Mutating a nanobody against an ArnR1-like winged helix-turn-helix protein

The starting design was a nanobody that sat against an ArnR1-like winged helix-turn-helix domain-containing protein, possibly a single domain of it. All structures and outcomes here came from computer modelling rather than laboratory measurement.

Target sequence: MIIVNLDLELFRSILVAVKKAPSSIVKNNYSIRFDGVHPTTTDYHIHWLIQEGFLAAIDPEYKDREYDYINIELTPKGRQLLDLLTNQDNFEKARAILEDSAIPMTLDALLSVFMKQ

Starting nanobody sequence: QVQLVESGGGLVQAGGSLRLSCAASGRTVSDLITGWFRQAPGKERDIVAAIDGGGGSTYYADSVKGRFTISRDNAKNTVYLQMNSLKPEDTAVYYCNAIGYDIDTNDIINSWGQGTQVTVSS

The two are predicted to dock like this:
Amino acid sequence: MIIVNLDLELFRSILVAVKKAPSSIVKNNYSIRFDGVHPTTTDYHIHWLIQEGFLAAIDPEYKDREYDYINIELTPKGRQLLDLLTNQDNFEKARAILEDSAIPMTLDALLSVFMKQ
Amino acid sequence: QVQLVESGGGLVQAGGSLRLSCAASGRTVSDLITGWFRQAPGKERDIVAAIDGGGGSTYYADSVKGRFTISRDNAKNTVYLQMNSLKPEDTAVYYCNAIGYDIDTNDIINSWGQGTQVTVSS
């Protein structure tokens, strides 16, 4: 069993980076890097965002343990998450919920408590 | 403040069924993440199942998958745990927990009920 600590700040940074990049540039996980963060940690967080539907990407072929996504773009759900996380007050509340919850929580679940039906 | 009241516990023979209810007041359950937990004597409180707000995605512990079903009735403001094929190992006090965010007060909601006893005899 592999346990990965998910970092809400890193999720925010990834989403901001994807939004900021010009649409004419093909984004891949190698172009998304942050000082002080191990590339493997960043790549896992990108993978998680893709699995949860916050990012869309092409996975041309996965032969190695290394992730190799291309054409990384925000989905509409990803934009909702980005908007939540870039409001500082909402970010602090979201982090507190994740840290204090006894319920195993996905980003989708977290978004659901802030978005009214 | 959200208040949660569990009901539906009792004594049942192995192989039997029970449906637990978690009635909420103060907030609409569709705005909350609701989970069922259980605690046997001398053990830690463990997650059993959870249901998200909005679309109602669900989570189940491996030990109950295929036997228990969590569901939500928004009209009754109640979350249910349908427990089938009960085993003596399911004997515990069952608690519900609700997590949410109150935009008007800017407060986190994290509320627990008082629990309901489930006893499964062999």

Residues are numbered sequentially along each chain, not by an antibody convention. The binder covered a target loop, Ser101 to Thr106, and its flanking helices. Framework residues Phe37, Ile47 and Trp112 lay against the target's Ala102, Ile103 and Pro104, while Ile33 in CDR1 met the target's Ile103, Met105, Ala109 and Val113. In CDR2, Asp52 touched the target's Ala109 and Tyr59 its Pro104. In CDR3, Ile99 rested on the loop, and Tyr101, Asn106 and Ile108 gathered around the target's Lys93. This design was the first lead, and each mutant was built on the lead of its time.

1. With Asp52→Thr and Asn106→Ser in place, predicted binding was about the same as for the current lead, which was kept. Thr52 touched the target's Ala109 as aspartate had. Ser106 gave up a hydrogen bond to the target's Asp89 but kept the backbone bond to Lys93, suggesting that the Asp89 bond was dispensable.

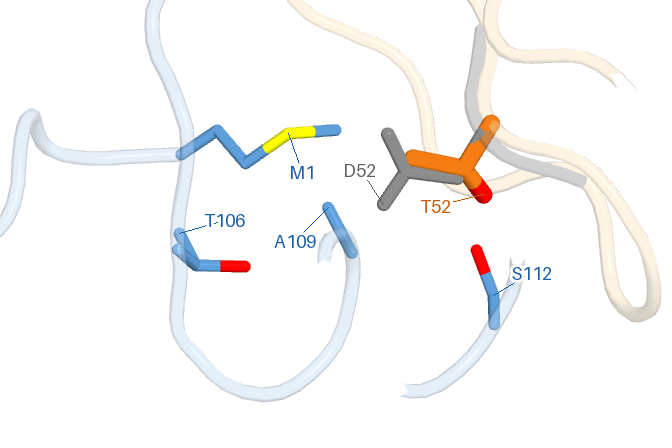
Asp52→Thr near the target's Thr106, Ala109 and Ser112, with the old side chain gray, the new one orange and target residues blue. Dashes in these pictures mark polar contacts in a single prediction; the text follows the consensus of the predictions, so the two can differ.

2. Judged against the current lead, the Asp52→Asn mutant's modelled hold was neither firmer nor looser, and the lead stood. The neutral amide still rested on the target's Ala109, so a negative charge seemed unnecessary here. The binder's Tyr59 gained contact with the target's Ile2, while its Ile47 left the target's Ile103.

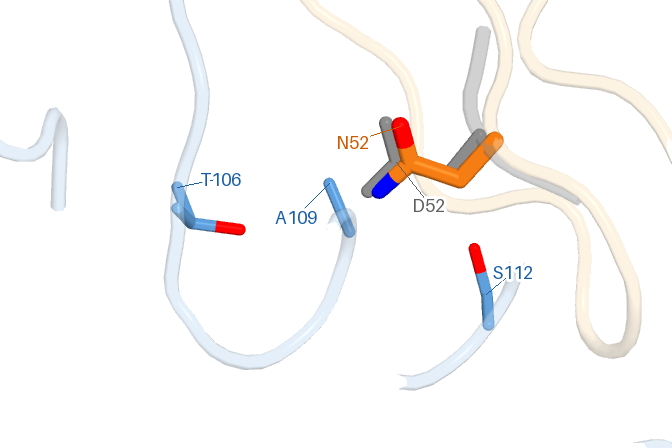
Asp52→Asn near the target's Thr106, Ala109 and Ser112.

3. When Tyr101→Leu was applied, predicted binding went up, and this mutant became the lead. In CDR3, tyrosine had lain against the target's Lys93 and Phe114, whereas leucine met Val113 and Phe114. A compact, nonpolar side chain probably suited that hydrophobic pair better, even though the binder's Ile47 lost contact with the target's Ile103.

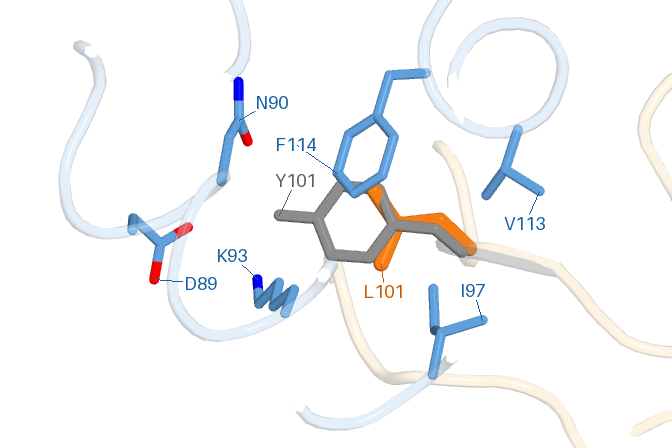
Tyr101→Leu near the target's Lys93, Ile97, Val113 and Phe114.

4. With Ile33→Phe and Asp52→Glu in place, computed binding was weaker than for the current lead, so neither was kept. The binder shifted to a different pose. Phe33 retained only the target's Val113, losing Ile103, Met105 and Ala109, while Glu52 traded Ala109 for packing and a hydrogen bond at the target's Ser112. The rigid ring may have fitted the hydrophobic patch poorly, though it was not tested alone.

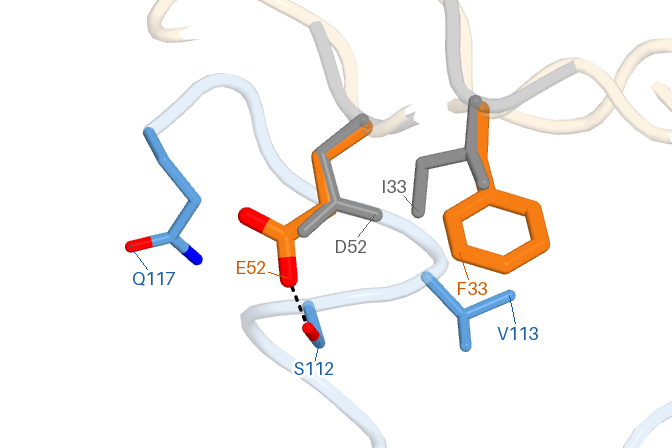
Ile33→Phe and Asp52→Glu near the target's Ser112, Val113 and Gln117, with the old binder laid onto the new pose.

5. Against the current lead, the mutant combining Gly35→Met and Leu101→His had a far looser predicted hold and was dropped. No reliable binding arrangement emerged. Gly35 in CDR1 had just grazed the target's Ile103, and Leu101 had covered its Val113 and Phe114. Crowding at the first site or polarity at the second could have been responsible.

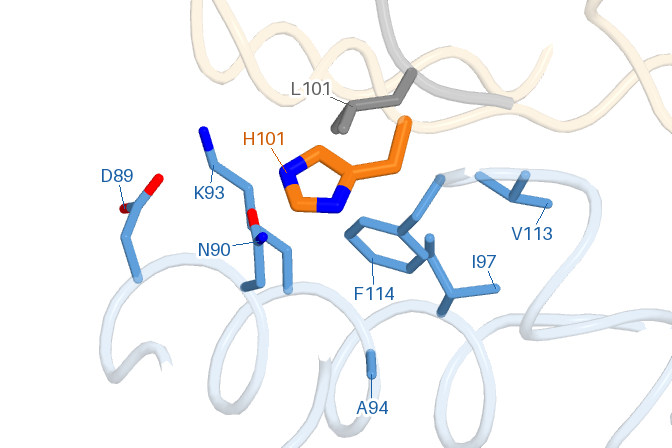
Leu101→His near the target's Lys93, Val113 and Phe114, with the mutant laid onto the earlier design's pose.

6. When Gly35→Thr and Asn106→Gly were applied, expected binding fell steeply, and the lead stayed. The complex could not be modelled with confidence. Threonine added bulk beside the target's Ile103, while glycine may have loosened the stretch of CDR3 that had hydrogen-bonded to the target's Lys93. Their effects could not be separated.

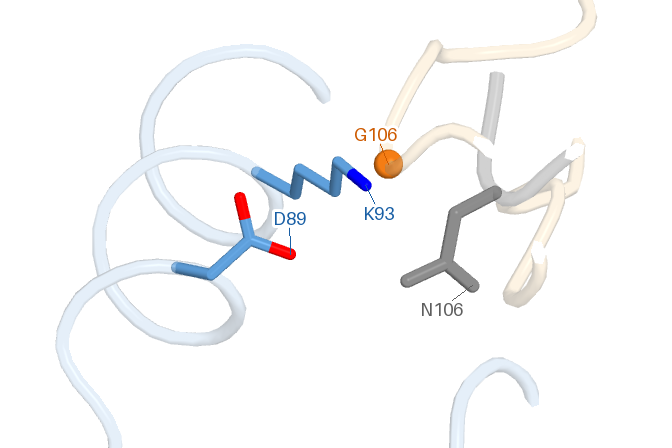
Asn106→Gly near the target's Asp89 and Lys93, with the mutant laid onto the earlier design's pose.

7. With Gly100→Arg in place, predicted binding was far weaker than for the current lead, and the mutation was discarded. Glycine had only brushed the target's Val113, and the mutant had no dependable pose. CDR3 may have needed glycine's small size or its unusual backbone freedom here.

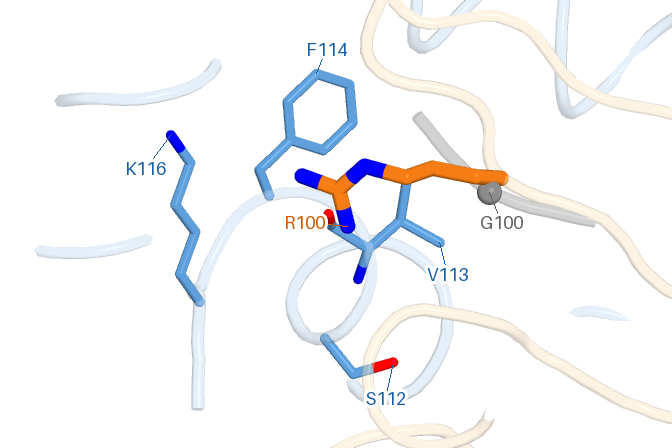
Gly100→Arg near the target's Ser112, Val113, Phe114 and Lys116, with the mutant laid onto the earlier design's pose.

8. Judged against the current lead, the mutant with Gly35→Thr and Gly53→Gln had a much looser modelled hold and was set aside. The glycines had lain just within reach of the target's Ile103 and Ser112, respectively, and the new placement was uncertain. The recurrence of Thr35 cast suspicion on position 35 without clearing Gln53 in CDR2.

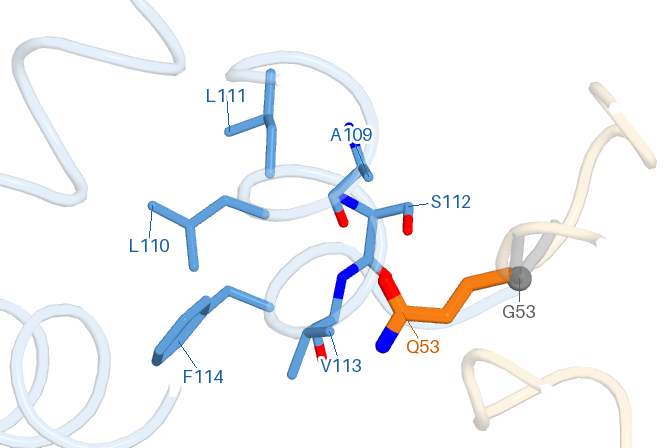
Gly53→Gln near the target's Ala109, Ser112 and Val113, with the mutant laid onto the earlier design's pose.

9. When Gly54→Asn and Ile108→Ser were applied, computed binding went down, leaving the lead unchanged. Asn54 in CDR2 gained only glancing contact with the target's Ser112 and Lys116. Ile108 had packed against the target's Lys93 and Ile97, but serine scarcely reached Ile97, and the binder's Asn106 lost its backbone bond to Lys93. Lost nonpolar bulk was a plausible cause, although the binder's Leu101 now met Ile97.

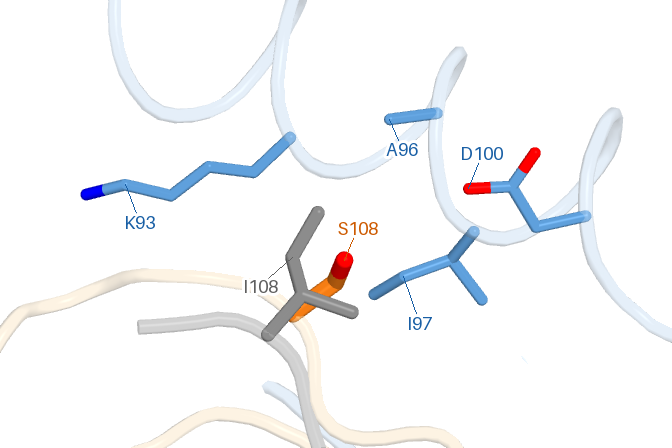
Ile108→Ser near the target's Lys93, Ala96, Ile97 and Asp100.

10. With Ile33→Leu and the binder's Ile103→Asp in place, predicted binding was stronger than for the current lead, and both were carried forward. Leu33 kept the same hydrophobic partners as isoleucine. Position 103 in CDR3 went from skimming the target's Lys116 to having no steady contact. The binder's Asp52 gained the target's Ser112, and its Ile99 lost the target's Met105. These contacts did not explain the gain or show which mutation produced it.

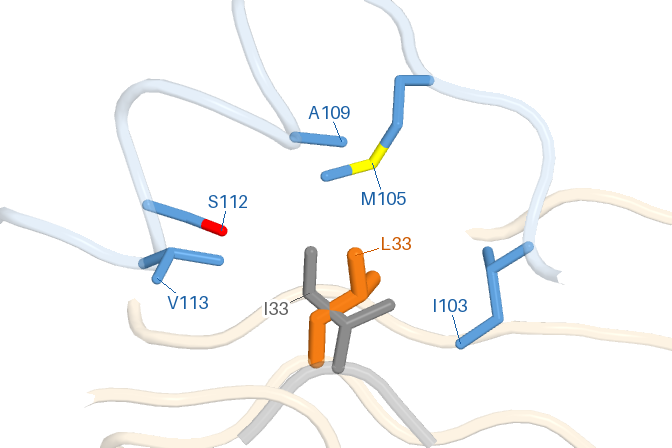
Ile33→Leu near the target's Ile103, Met105, Ala109 and Val113.

11. Compared with the current lead, the Tyr59→Phe mutant's expected hold was neither firmer nor looser, so tyrosine stayed. Both rings rested on the target's Pro104, implying that the hydroxyl added little.

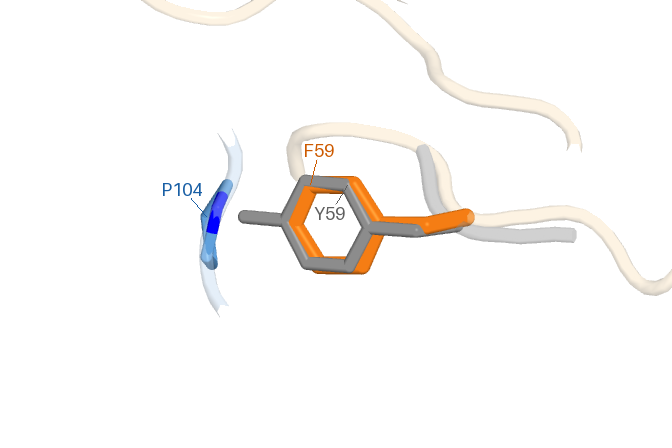
Tyr59→Phe beside the target's Pro104.

12. When Ile99→Leu was applied, predicted binding went down, and the lead was retained. Isoleucine had packed against the target's Ser101 and Ile103, but leucine met Ile97 instead, and the binder's Leu33 lost the target's Ala109 and Val113. These side chains are equal in size, so isoleucine's branch close to the backbone probably mattered.

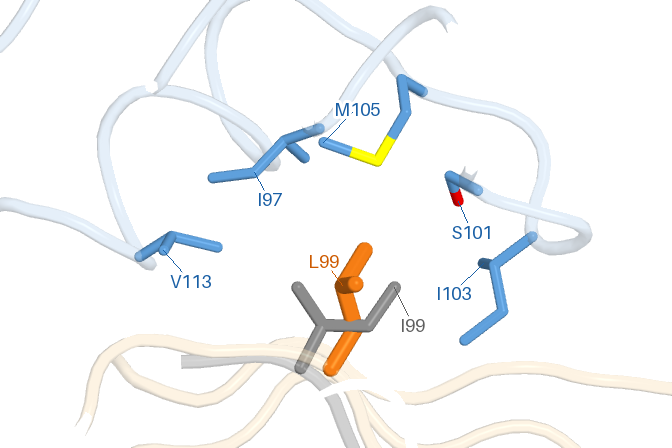
Ile99→Leu near the target's Ile97, Ser101, Ile103 and Met105.

13. With Gly100→Leu and Leu101→Ile in place, modelled binding was weaker than for the current lead, and neither was adopted. Leu100 lost glycine's light touch on the target's Val113, while Ile101 kept leucine's contact with Phe114. The binder's Asn106 now packed on the target's Lys93 without its backbone hydrogen bond, and its Trp112 left the target's Ala102. A rearranged CDR3 could have accounted for this.

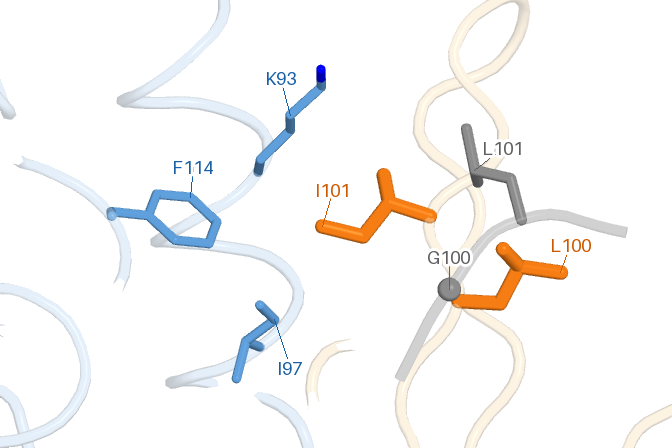
Leu101→Ile and Gly100→Leu near the target's Lys93, Ile97 and Phe114, with the old binder laid onto the new pose.

14. Judged against the current lead, the Tyr59→Asp mutant's predicted hold was about level, and the lead remained. Aspartate abandoned the target's Pro104, while the binder's Asp31 picked up the target's Lys116. Either the ring had contributed little, or the new contact offset its loss.

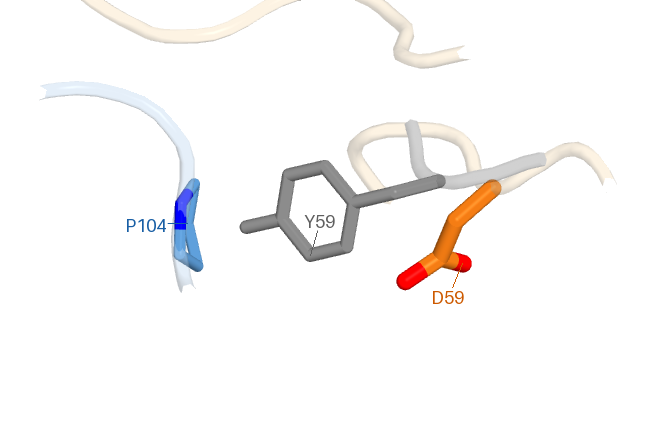
Tyr59→Asp beside the target's Pro104.

15. When Gly100→Asn and Leu101→Phe were applied, computed binding dropped sharply, and the lead was kept. No trustworthy pose replaced the old contacts with the target's Val113 and Phe114. Position 101 had accommodated a ring in the starting design, and replacing Gly100 had been costly on its own, so the lost glycine was the likelier cause.

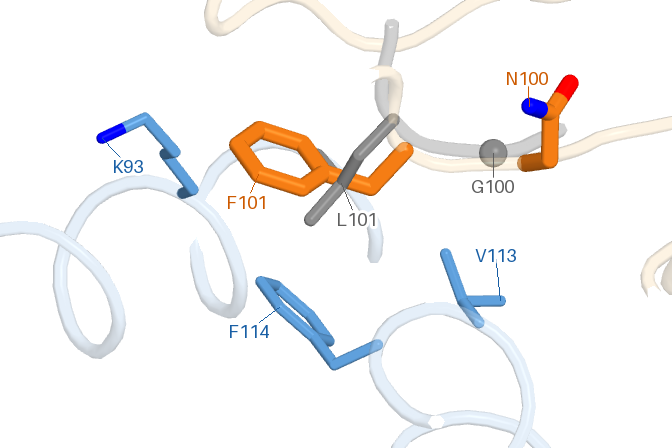
Leu101→Phe and Gly100→Asn near the target's Lys93, Val113 and Phe114.

16. With Asp52→Glu and Tyr59→Arg in place, predicted binding was stronger than for the current lead, which this mutant replaced. Glu52 kept the packing on the target's Ala109 and Ser112 and added a hydrogen bond to the Ala109 backbone. Arg59 exchanged ring packing on the target's Pro104 for a hydrogen bond to its backbone and contact with Thr106. The binder's Ile47 also regained the target's Ile103. Longer polar side chains apparently reached backbone groups that their predecessors had missed, but neither was tested alone, and Glu52 had also appeared in the poorer mutant 4.

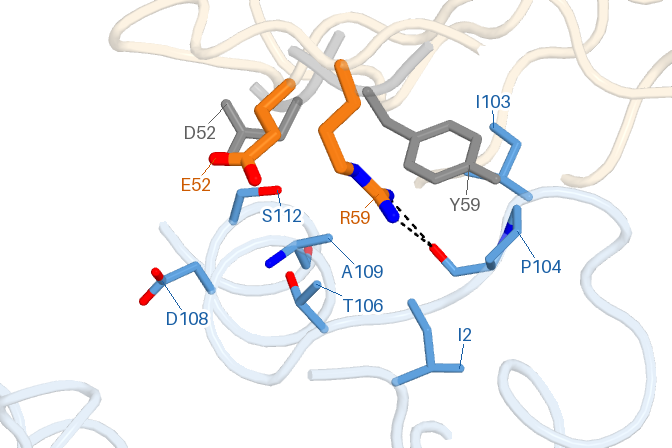
Asp52→Glu and Tyr59→Arg near the target's Pro104, Thr106, Ala109 and Ser112.

17. Against the current lead, the Gly35→Arg mutant's modelled hold was far looser, so glycine stayed. Arginine only skimmed the target's Ser101, Ile103 and Met105. The binder's Leu33, Phe37 and Ile47 lost the target's Ile103, Ala102 and Pro104, respectively. New contacts, a salt bridge from Arg59 to the target's Asp108 and packing of Ile99 on the target's Val113, did not compensate. The added bulk probably pried the binder off the loop.

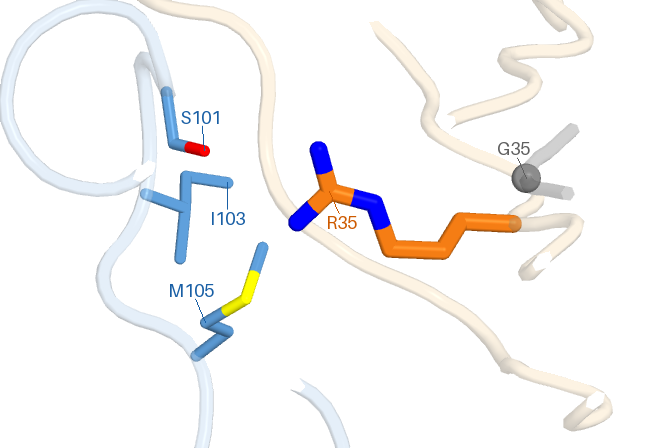
Gly35→Arg near the target's Ser101, Ile103 and Met105.

18. When Gly35→Tyr and Gly55→Ile were applied, expected binding fell a long way, and the lead stood. The mutant could not be placed reliably. Gly55 in CDR2 had made no steady target contact, whereas a ring at position 35 would plausibly have crowded the target's Ile103. This fitted the other replacements of Gly35, though Ile55 may have contributed.

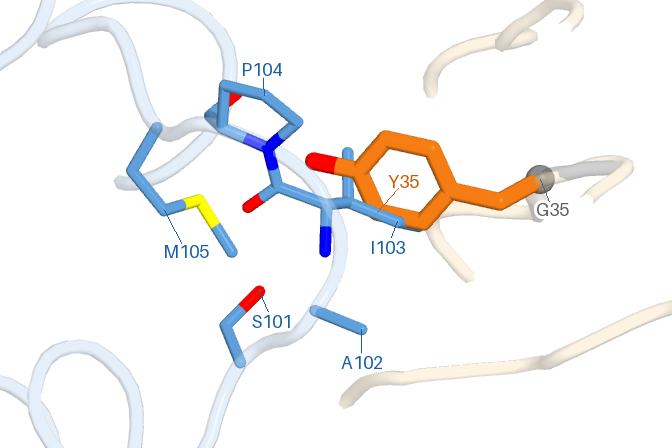
Gly35→Tyr near the target's Ala102, Ile103 and Pro104, with the mutant laid onto the earlier design's pose.

The best design overall was mutant 16, carrying Ile33→Leu, Asp52→Glu, Tyr59→Arg, Tyr101→Leu and Ile103→Asp. It was predicted to bind far better than the start, and its interface was modelled with confidence.

Final nanobody sequence: QVQLVESGGGLVQAGGSLRLSCAASGRTVSDLLTGWFRQAPGKERDIVAAIEGGGGSTRYADSVKGRFTISRDNAKNTVYLQMNSLKPEDTAVYYCNAIGLDDDTNDIINSWGQGTQVTVSS

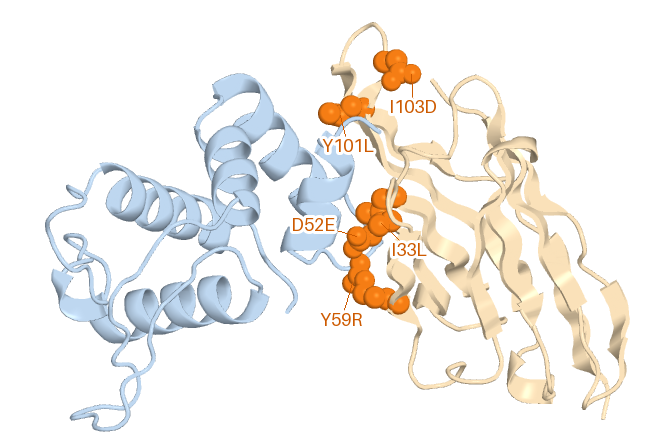
The whole final complex, with the target pale blue, the binder pale orange and the side chains that differ from the start as orange spheres.

For this target, the predictions favored a close hydrophobic fit around its Ile103 loop and neighboring helices. On the binder, that meant leucine or isoleucine at 33, isoleucine at 99, leucine at 101 against the target's Phe114, and probably nonpolar bulk at 108. The framework's Phe37, Ile47 and Trp112 supported the fit but were never varied. Polar contacts came from the binder's Asn106 to the target's Lys93 and from its Asn110 to the backbone of the target's Asp100. Positions 52 and 59 tolerated several substitutions and did best as a glutamate and arginine pair bonded to the target's backbone. The changes to avoid were leucine at 99, probably a ring at 33, and above all any tested replacement of the binder's Gly35 or Gly100, where the modelled fit seemed to depend on having no side chain.